Target: Transcription antitermination protein NusB, from Aromatoleum aromaticum: MSSKAARRRAREFALQGIYQWLLSANSMLLIEEHVSQVSGFDKADRELFISLLRGTLNNVDDLQAEFAPFIHRAVHELSPVERAILLLATHELKHNLDTPYRVIINEAIELAKSYGGTDGHRFVNGVLDKLATQLRVTEVSAGRS

Starting design, a 70-residue minibinder: MKKVKYGAIDAFKDGDGRLWLNLLLFVNNEFVILEEPAKDEKDYKKKLKEFKEIVKEAKEESKKEKKKKK

Co-folded model of the target and the binder:
């Protein structure tokens, strides 16, 4: 099991890659090459980074369909930072079942604080809290009461 | 003067009709992510032109560095 710091860096790099994909026509392979040049990339959990980036980018439409009911606006009206964070976190909630949902939400909030606007983290938190009740039903129910 | 190695830009209009620019820059071995609102259409066009020039220069520098590999 990689460290919490190595997993956090992997999420940060995955966000940077997803954001690049939203802003450009670059291929996933080129994006991976660009992100691998960032300082500290060798300290990140490489397997987690690859699974997050590729898993998200291969499933953008499906992932957006999962969170769209909770954003109360069209997906294209989201900032690309918020959109990238929601894509990443929705992928994790849906597929990374060994990661507790509160960890996924907390990491998404931290990304929004680091890269987003003043209130973006509150928006992200609100959307993901609702989404977790659908994608992590058993885990969320166990935490209630 | 900062040395930009890669850049990308996008623009979007939020649900209230406000114009935004989003910029990605690769500077000093780090990605910088910027989200900046425009005050009006004139400000938007000015910022968009400036950001596009930054990105164009970064792409040209990237090509030159790859060709100078020895």
């Amino acid at each position: 099991m990689s460290s919490k710091a190595a997993r956090r860096r992997a999420r940060e790099f995955a966000l940077q890659g997803i954001y690049q994909w939203l802003l450009s026509a670059n291929s996933m392979l080129l994006i991976e090459e660009h992100v691998s040049q960032v300082s500290g990339f060798d300290k990140a959990d490489r397997e987690l980074f690859i699974s997050l980036l590729r898993g998200t980018l291969n499933n953008v439409d499906d992932l957006q369909a999962e969170f769209a009911p909770f954003i109360h606006r069209a997906v294209h009206e989201l900032s690309p930072v918020e959109r990238a964070i929601l894509l990443l976190a929705t992928h994790e909630l849906k597929h990374n079942l060994d990661t507790p949902y509160r960890v996924i939400i907390n990491e998404a909030i931290e990304l929004a604080k680091s890269y987003g606007g003043t209130d973006g983290h509150r928006f992200v938190n609100g959307v993901l809290d609702k989404l977790a009740t659908q994608l992590r039903v058993t885990e969320v129910s166990a935490g209630r009461s | 003067m900062k040395k930009v190695k890669y850049g990308a830009i996008d623009a979007f209009k939020d649900g209230d009709g406000r114009l935004w620019l989003n910029l990605l820059l690769f500077v000093n071995n780090e990605f910088v992510i910027l989200e900046e609102p425009a005050k009006d259409e004139k400000d938007y066009k000015k910022k968009l032109k400036e950001f596009k020039e930054i990105v164009k220069e970064a792409k040209e520098e990237s090509k030159k560095e790859k060709k100078k590999k020895k």

The structures here were computed, and so was every binding outcome; none of it was measured, so each effect is a prediction.

### Mutant 1: G15Q + L23K + E30L

The first mutant carried three substitutions at the edge of the interface. In the starting design, which was the first running best, binder G15 lay in a loop and only grazed target E77. Binder L23, on the second strand, lightly touched target Y19 and target L23. Binder E30, on the third strand, was in marginal contact with target V38 and S39.

Predicted binding was greatly reduced, and the running best stayed as it was. The model no longer placed the mutant on the target with any confidence, so there were no new contacts to read. One plausible contributor is L23K, which put a charged side chain near a leucine, but the three substitutions were not separated.

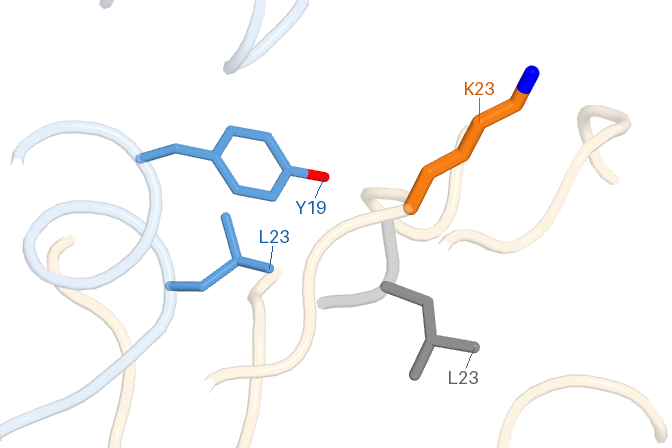
L23K on the binder near target Y19 and L23, with the old side chain in gray, the new one in orange and the target's residues in blue. In every panel, a dashed line is a polar contact in that particular model; the text goes by what most predictions agree on, which may be fewer bonds.

### Mutant 2: F12I

Binder F12, on the first strand, lay against a continuous stretch of the target: E77, L78, S79 and P80, where a helix gives way to a loop and the next helix begins. This mutant replaced its aromatic ring with the smaller, branched side chain of isoleucine and changed nothing else.

It came out far behind in the prediction and was not carried forward. The modelled complex lost its well-defined arrangement. Since F12I was the only change, the loss belongs to it. Isoleucine is still hydrophobic, so the likely shortfall is in size and aromatic surface rather than in greasiness.

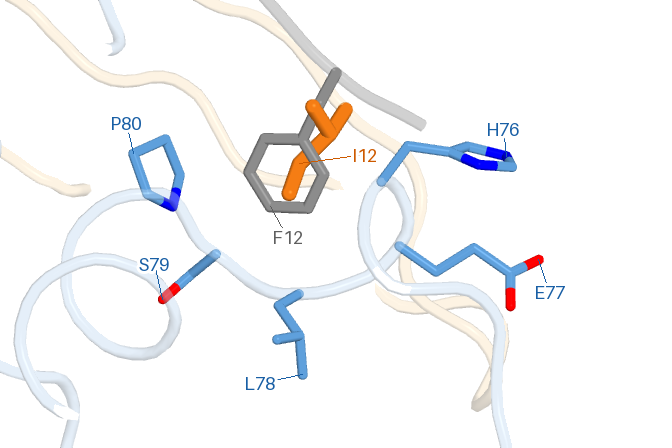
F12I on the binder, facing target H76, E77, L78, S79 and P80.

### Mutant 3: K13E

Next to F12 on the first strand, binder K13 made only slight contact with target H76 and E77. The substitution to glutamate reversed its charge.

Predicted binding was essentially unchanged, and the running best was kept. The new E13 made the same slight contact with the same two residues. A side chain that touches so little probably has little influence, whichever charge it carries.

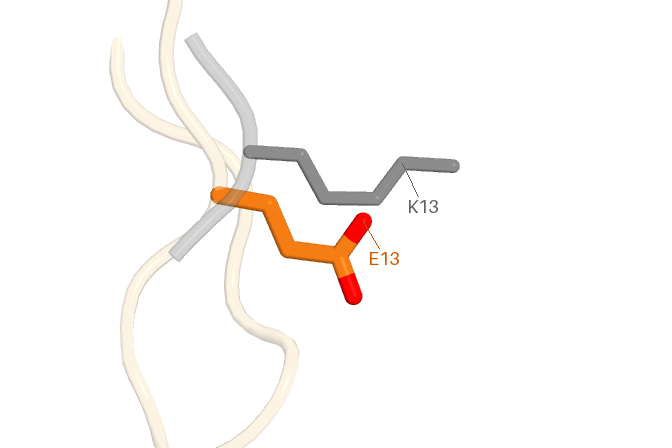
K13E on the binder, with no target residue close enough to be drawn.

### Mutant 4: L24Y + F31M + I33E

All three substitutions fell on inward-facing positions. Binder L24, on the second strand, packed against target Y19 and Q20. On the third strand, binder F31 covered target Q16, H34, V35 and V38, while binder I33 sat against target Y19 and Y115.

The mutant was predicted to bind far worse, and the running best did not change. No reliable placement on the target survived. I33E is an obvious suspect, because it set a negative charge where a hydrophobic side chain had rested on two tyrosines. The combination, however, cannot show how much each change cost.

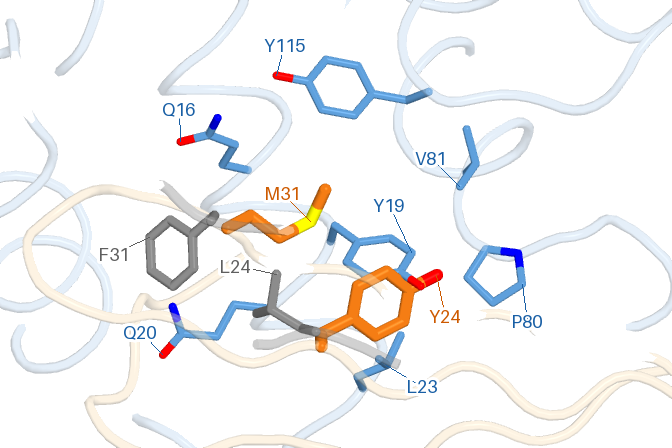
L24Y and F31M on the binder, with target Q16, Y19, Q20, L23, P80, V81 and Y115.

### Mutant 5: A8V

Binder A8, on the first strand, packed its small methyl group against target L23. The substitution to valine enlarged that side chain while keeping it nonpolar.

Here predicted binding was improved, and A8V entered the running best. V8 still packed on target L23 and now also reached S24 in the neighbouring loop. Elsewhere, the hydrogen bond from binder N22 to target Y19 disappeared, while binder E35 gained one to the same tyrosine. The likeliest reason for the gain is the extra hydrophobic surface offered to target L23.

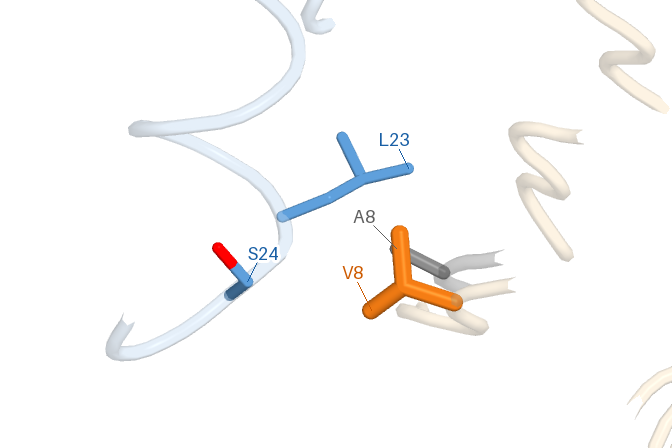
A8V on the binder beside target L23 and S24.

### Mutant 6: I33P

Binder I33 returned as a single substitution, this time to proline. It still packed on target Y19 and Y115 from the third strand.

Binding was predicted to be far weaker, and the running best was retained. The model could not settle on a pose. Proline is nonpolar, so polarity does not explain the result. Its ring restricts the backbone and removes the backbone N–H, which strands commonly use for pairing, so a disturbed strand is the probable cause.

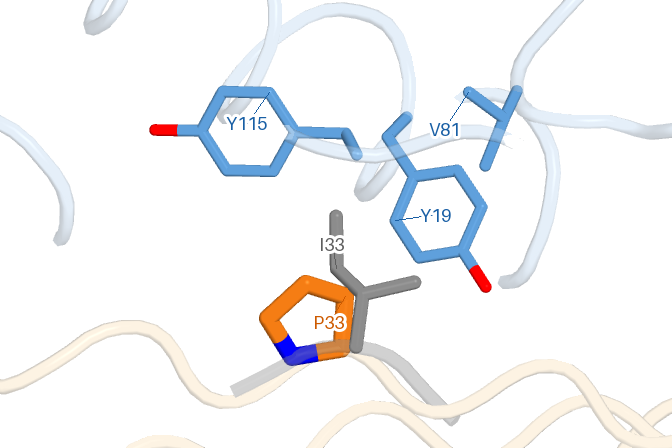
I33P on the binder, with target Y19, V81 and Y115.

### Mutant 7: N22H + L24A + N29H

Two of these substitutions were on the second strand. Binder N22 packed on target L23 and P80, and binder L24 on target Y19 and Q20. The third was in the loop that follows, where binder N29 paired backbone to backbone with target S39.

The mutant fell far behind in the prediction, leaving the running best in place. Its position on the target was no longer well defined. L24A stripped away much of a hydrophobic side chain that had been in contact, which may have contributed, but the effects of the two histidines cannot be told apart from it.

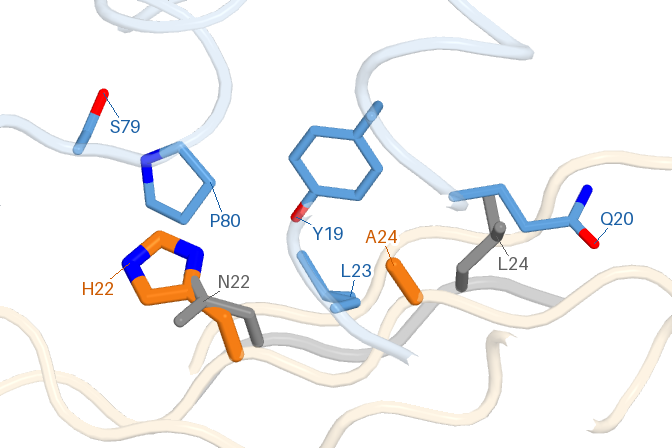
N22H and L24A on the binder, with target Y19, Q20, L23, S79 and P80.

### Mutant 8: F12Y + F26I + L34I

Binder F12 still packed on target E77, L78, S79 and P80. Binder F26, on the second strand, lay on target Q37 and V38, and binder L34, on the third, brushed target Y19.

Predicted binding was improved, and all three substitutions were carried forward. Y12 kept every contact that F12 had made. I26 moved its packing to target H34, and I34 held no steady contact. Around them, binder I33 gained packing on target V81, while binder F31 gave up H34 and V35. Tyrosine preserves the aromatic ring at position 12, which fits the retained contacts there. The gain itself cannot be assigned to any one of the three.

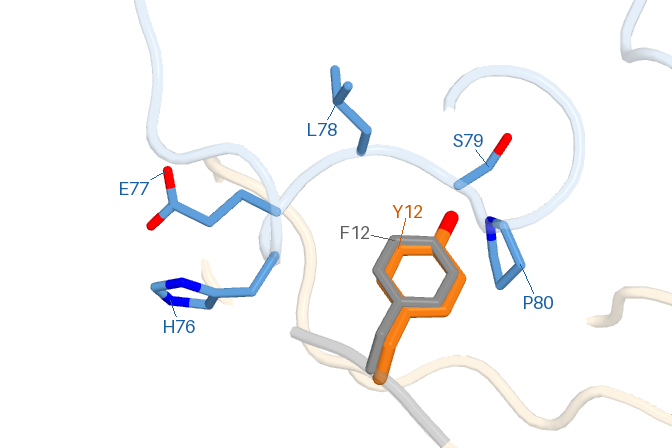
F12Y on the binder against target H76, E77, L78, S79 and P80.

### Mutant 9: Y6F + Y12E + E30Y

On the first strand, binder Y6 packed on target Q20 and H34 and formed a hydrogen bond to N26. Binder Y12 covered target E77, L78, S79 and P80. Binder E30, on the third strand, barely met target V38.

This mutant was predicted to be much the weaker binder, and the running best stood. No dependable pose emerged. Y12E is a reasonable suspect: it removed an aromatic ring and brought a negative charge close to target E77, which is also acidic. Y6F and E30Y changed at the same time, so neither can be judged from this result.

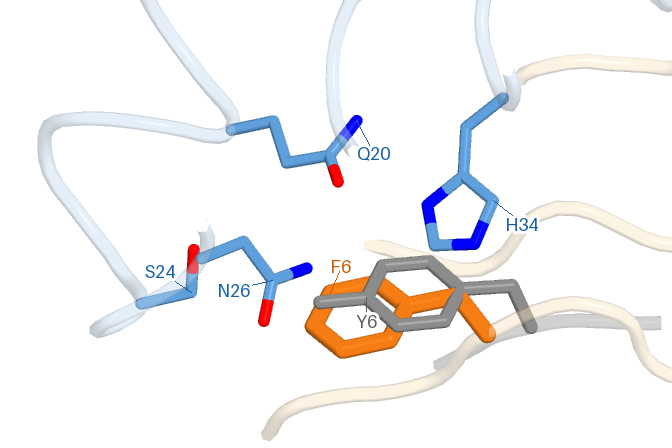
Y6F on the binder, with target Q20, S24, N26 and H34.

### Mutant 10: F31S

Binder F31, on the third strand, now packed on target Q16 and V38. The single substitution to serine exchanged a large aromatic side chain for a small polar one.

It came out behind in the prediction, though not by the widest of margins, and was set aside. S31 remained near both residues and even gained a hydrogen bond to target Q16. Binder E35 picked up packing on target Y19, while binder I33 lost its contact with V81. The new hydrogen bond apparently did not make up for the lost hydrophobic bulk.

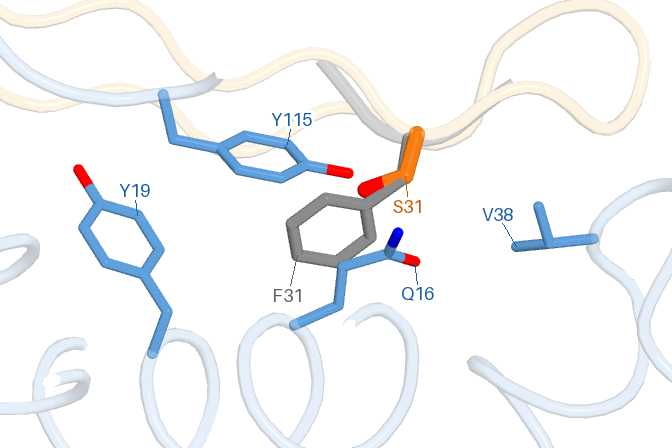
F31S on the binder, with target Q16, Y19, V38 and Y115.

### Mutant 11: E35V

Binder E35, near the end of the third strand, formed a hydrogen bond to target Y19 and packed on V81. Valine is nonpolar and cannot make a side-chain hydrogen bond.

Predicted binding was sharply reduced, and the running best kept its glutamate. V35 made only faint contact with target Y19, and binder I33 also lost its packing on V81. With a single substitution, the drop can be traced to position 35, and the missing hydrogen bond is the most likely reason.

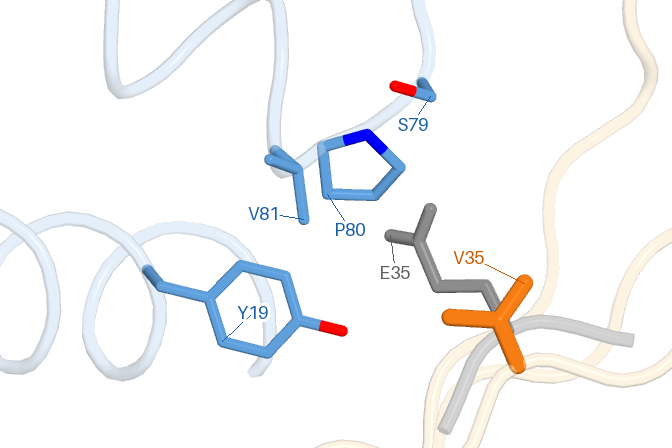
E35V on the binder, with target Y19, S79, P80 and V81.

### Mutant 12: V4L + K5I + I33M

Binder V4, in the loop before the first strand, had no steady contact with the target. Binder K5, at the start of that strand, only skimmed target Q37. Binder I33 packed on target Y19, V81 and Y115.

The mutant came out ahead in the prediction and became the running best. L4 still met nothing steadily, but I5 now packed on target H34 and Q37, and M33 kept all three of the contacts isoleucine had made. Nearby, binder Y6 gained packing on target N26, N22 on L23, and F31 on Y19, while E35 lost its packing on V81. The new hydrophobic contact at position 5 is a fair candidate for the gain, though the three substitutions were tested only together.

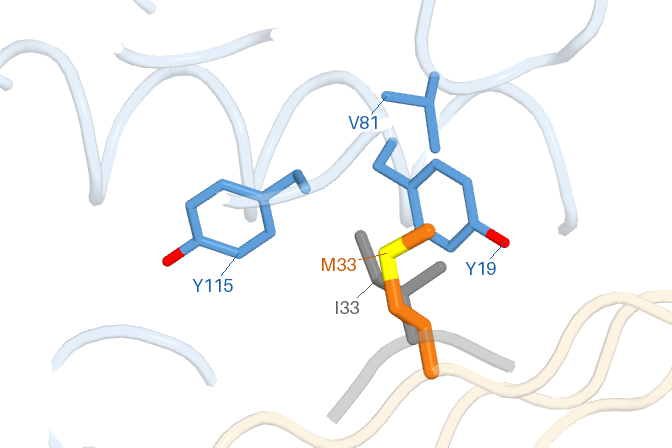
I33M on the binder among target Y19, V81 and Y115.

### Mutant 13: Y12F + K13T + E35K

Binder Y12 packed on target E77, L78, S79 and P80, its neighbour K13 barely met H76 and E77, and binder E35 held its hydrogen bond to target Y19.

Binding was predicted to be far worse, so none of the three was kept. F12 and T13 repeated the contacts of the residues they replaced. K35, by contrast, lost the hydrogen bond to Y19 and only grazed S79, and binder I5 let go of target H34. The change from negative to positive charge at position 35 is the likeliest cause, but the mutant does not isolate it.

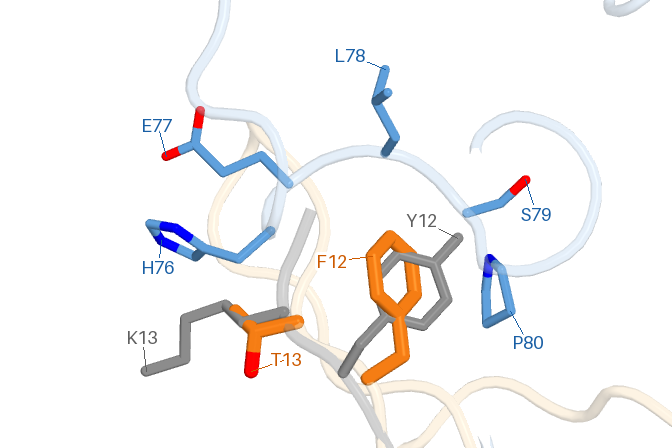
Y12F and K13T on the binder, with target H76, E77, L78, S79 and P80.

### Mutant 14: I26L + N29Q + E35F

Binder I26 packed on target H34. Binder N29 used its side chain to hydrogen-bond to the backbone of target Q37, and its own backbone to pair with that of S39. Binder E35 was hydrogen-bonded to target Y19.

This mutant, too, dropped far behind in the prediction, and the running best was unaffected. The computed complex had no trustworthy arrangement. E35F removed a side chain able to hydrogen-bond to Y19, which may be part of the reason; the shares of I26L and N29Q remain unknown.

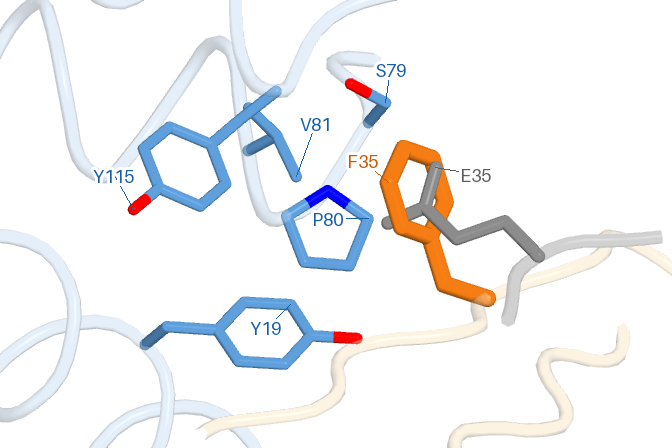
E35F on the binder, with target Y19, S79, P80, V81 and Y115.

### Mutant 15: Y6F + N22D + K64R

Binder Y6 packed on target Q20, N26 and H34 and hydrogen-bonded to N26. Binder N22 packed on target L23 and P80. Binder K64, in a distant loop, had no steady contact.

Predicted binding was reduced, and the running best remained. F6 lost the hydrogen bond but kept the packing and added S24. D22 formed a hydrogen bond to target Y19, yet no longer packed on L23. R64 still touched nothing steadily. Binder E35 switched its hydrogen bond from Y19 to S79. A charged side chain beside target L23 and P80 is a plausible weakness, but the combination leaves this open.

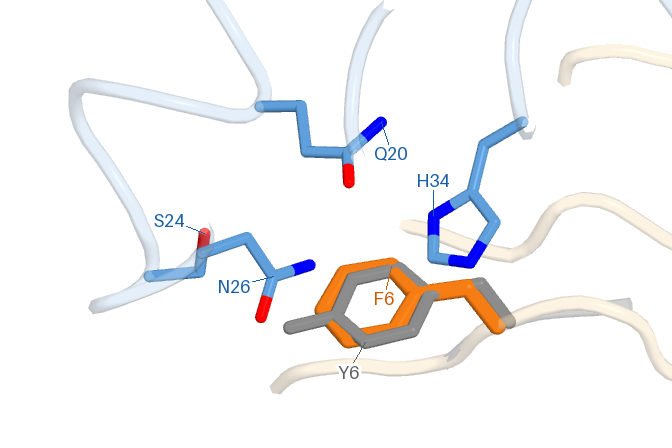
Y6F on the binder, shown with target Q20, S24, N26 and H34 in the mutant that also carried N22D and K64R.

### Mutant 16: K2V + Y6F + N22I

Y6F appeared again, with different partners. Binder Y6 and N22 had the same contacts as before, and binder K2, in the loop near the chain's start, had none that were steady.

This time predicted binding was improved, and all three substitutions joined the running best. F6 again packed on target Q20, S24, N26 and H34 without the hydrogen bond. I22 stayed on target L23 and P80, and V2 remained out of steady contact. Binder L24 gained packing on L23, and E35 gained packing on Y19 and a hydrogen bond to the backbone of V81, while I26 lost H34. Isoleucine suits the nonpolar surroundings of position 22, which probably helped, though the gain belongs to the set.

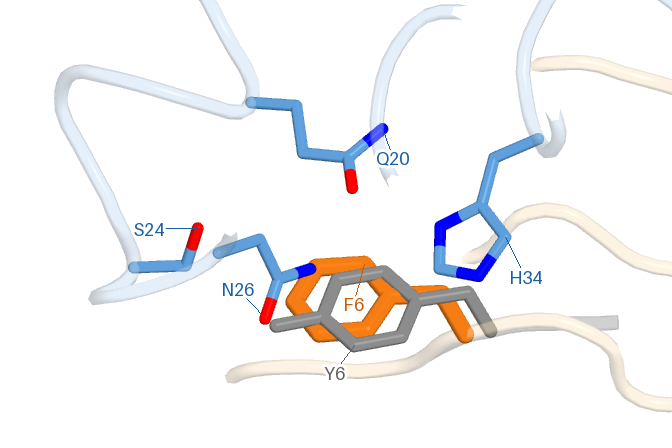
Y6F on the binder, shown with target Q20, S24, N26 and H34 in the mutant that also carried K2V and N22I.

### The overall best

The last mutant was the best design overall, with predicted binding far better than the starting design's: MVKLIFGVIDAYKDGDGRLWLILLLIVNNEFVMIEEPAKDEKDYKKKLKEFKEIVKEAKEESKKEKKKKK

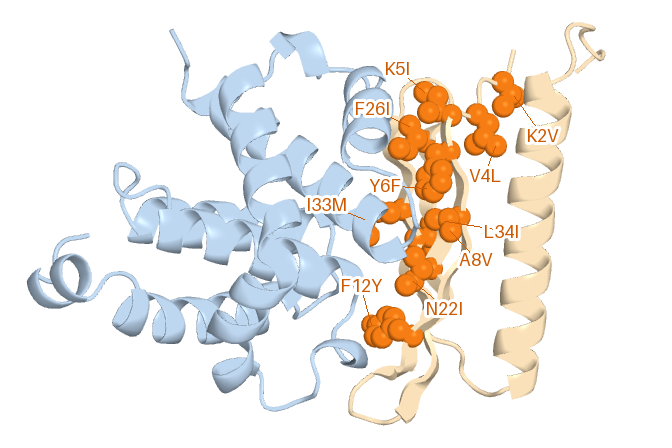
The whole final complex, with the target in pale blue, the binder in pale orange and the side chains that differ from the start as orange spheres.

### What this target wants from a binder

The predictions favor a mostly hydrophobic face built on three strands, with a few well-placed polar groups. Position 12 needs an aromatic ring against target E77, L78, S79 and P80. Both phenylalanine and tyrosine appeared in favorable designs, whereas isoleucine alone was costly. Position 31 also favors phenylalanine, since serine weakened the prediction even while hydrogen-bonding to Q16.

Around target L23, nonpolar side chains are the better choice. Valine at position 8 was favored over alanine on its own, and isoleucine at 22 belonged to an improved set. Leucine at 24 is best left alone, though its replacements were tried only in groups. Position 33, facing Y19, V81 and Y115, accepted isoleucine or methionine; proline there was harmful, and glutamate was part of a failed combination. Isoleucine at 5 and phenylalanine at 6 also came in with improved sets, so their separate worth is unproven.

Not every position should be greasy. Glutamate at 35, with its hydrogen bond to Y19, is the clearest polar requirement: valine alone was strongly disfavored, and lysine and phenylalanine each featured in a failed group. Asparagine at 29 is also worth keeping for its hydrogen bonds to Q37 and S39, although its replacements were never tested singly. At the rim, position 13 tolerated either charge.

The main things to avoid are charge placed against the hydrophobic patches, loss of the aromatic rings at 12 and 31, proline at position 33, and removal of the glutamate at 35.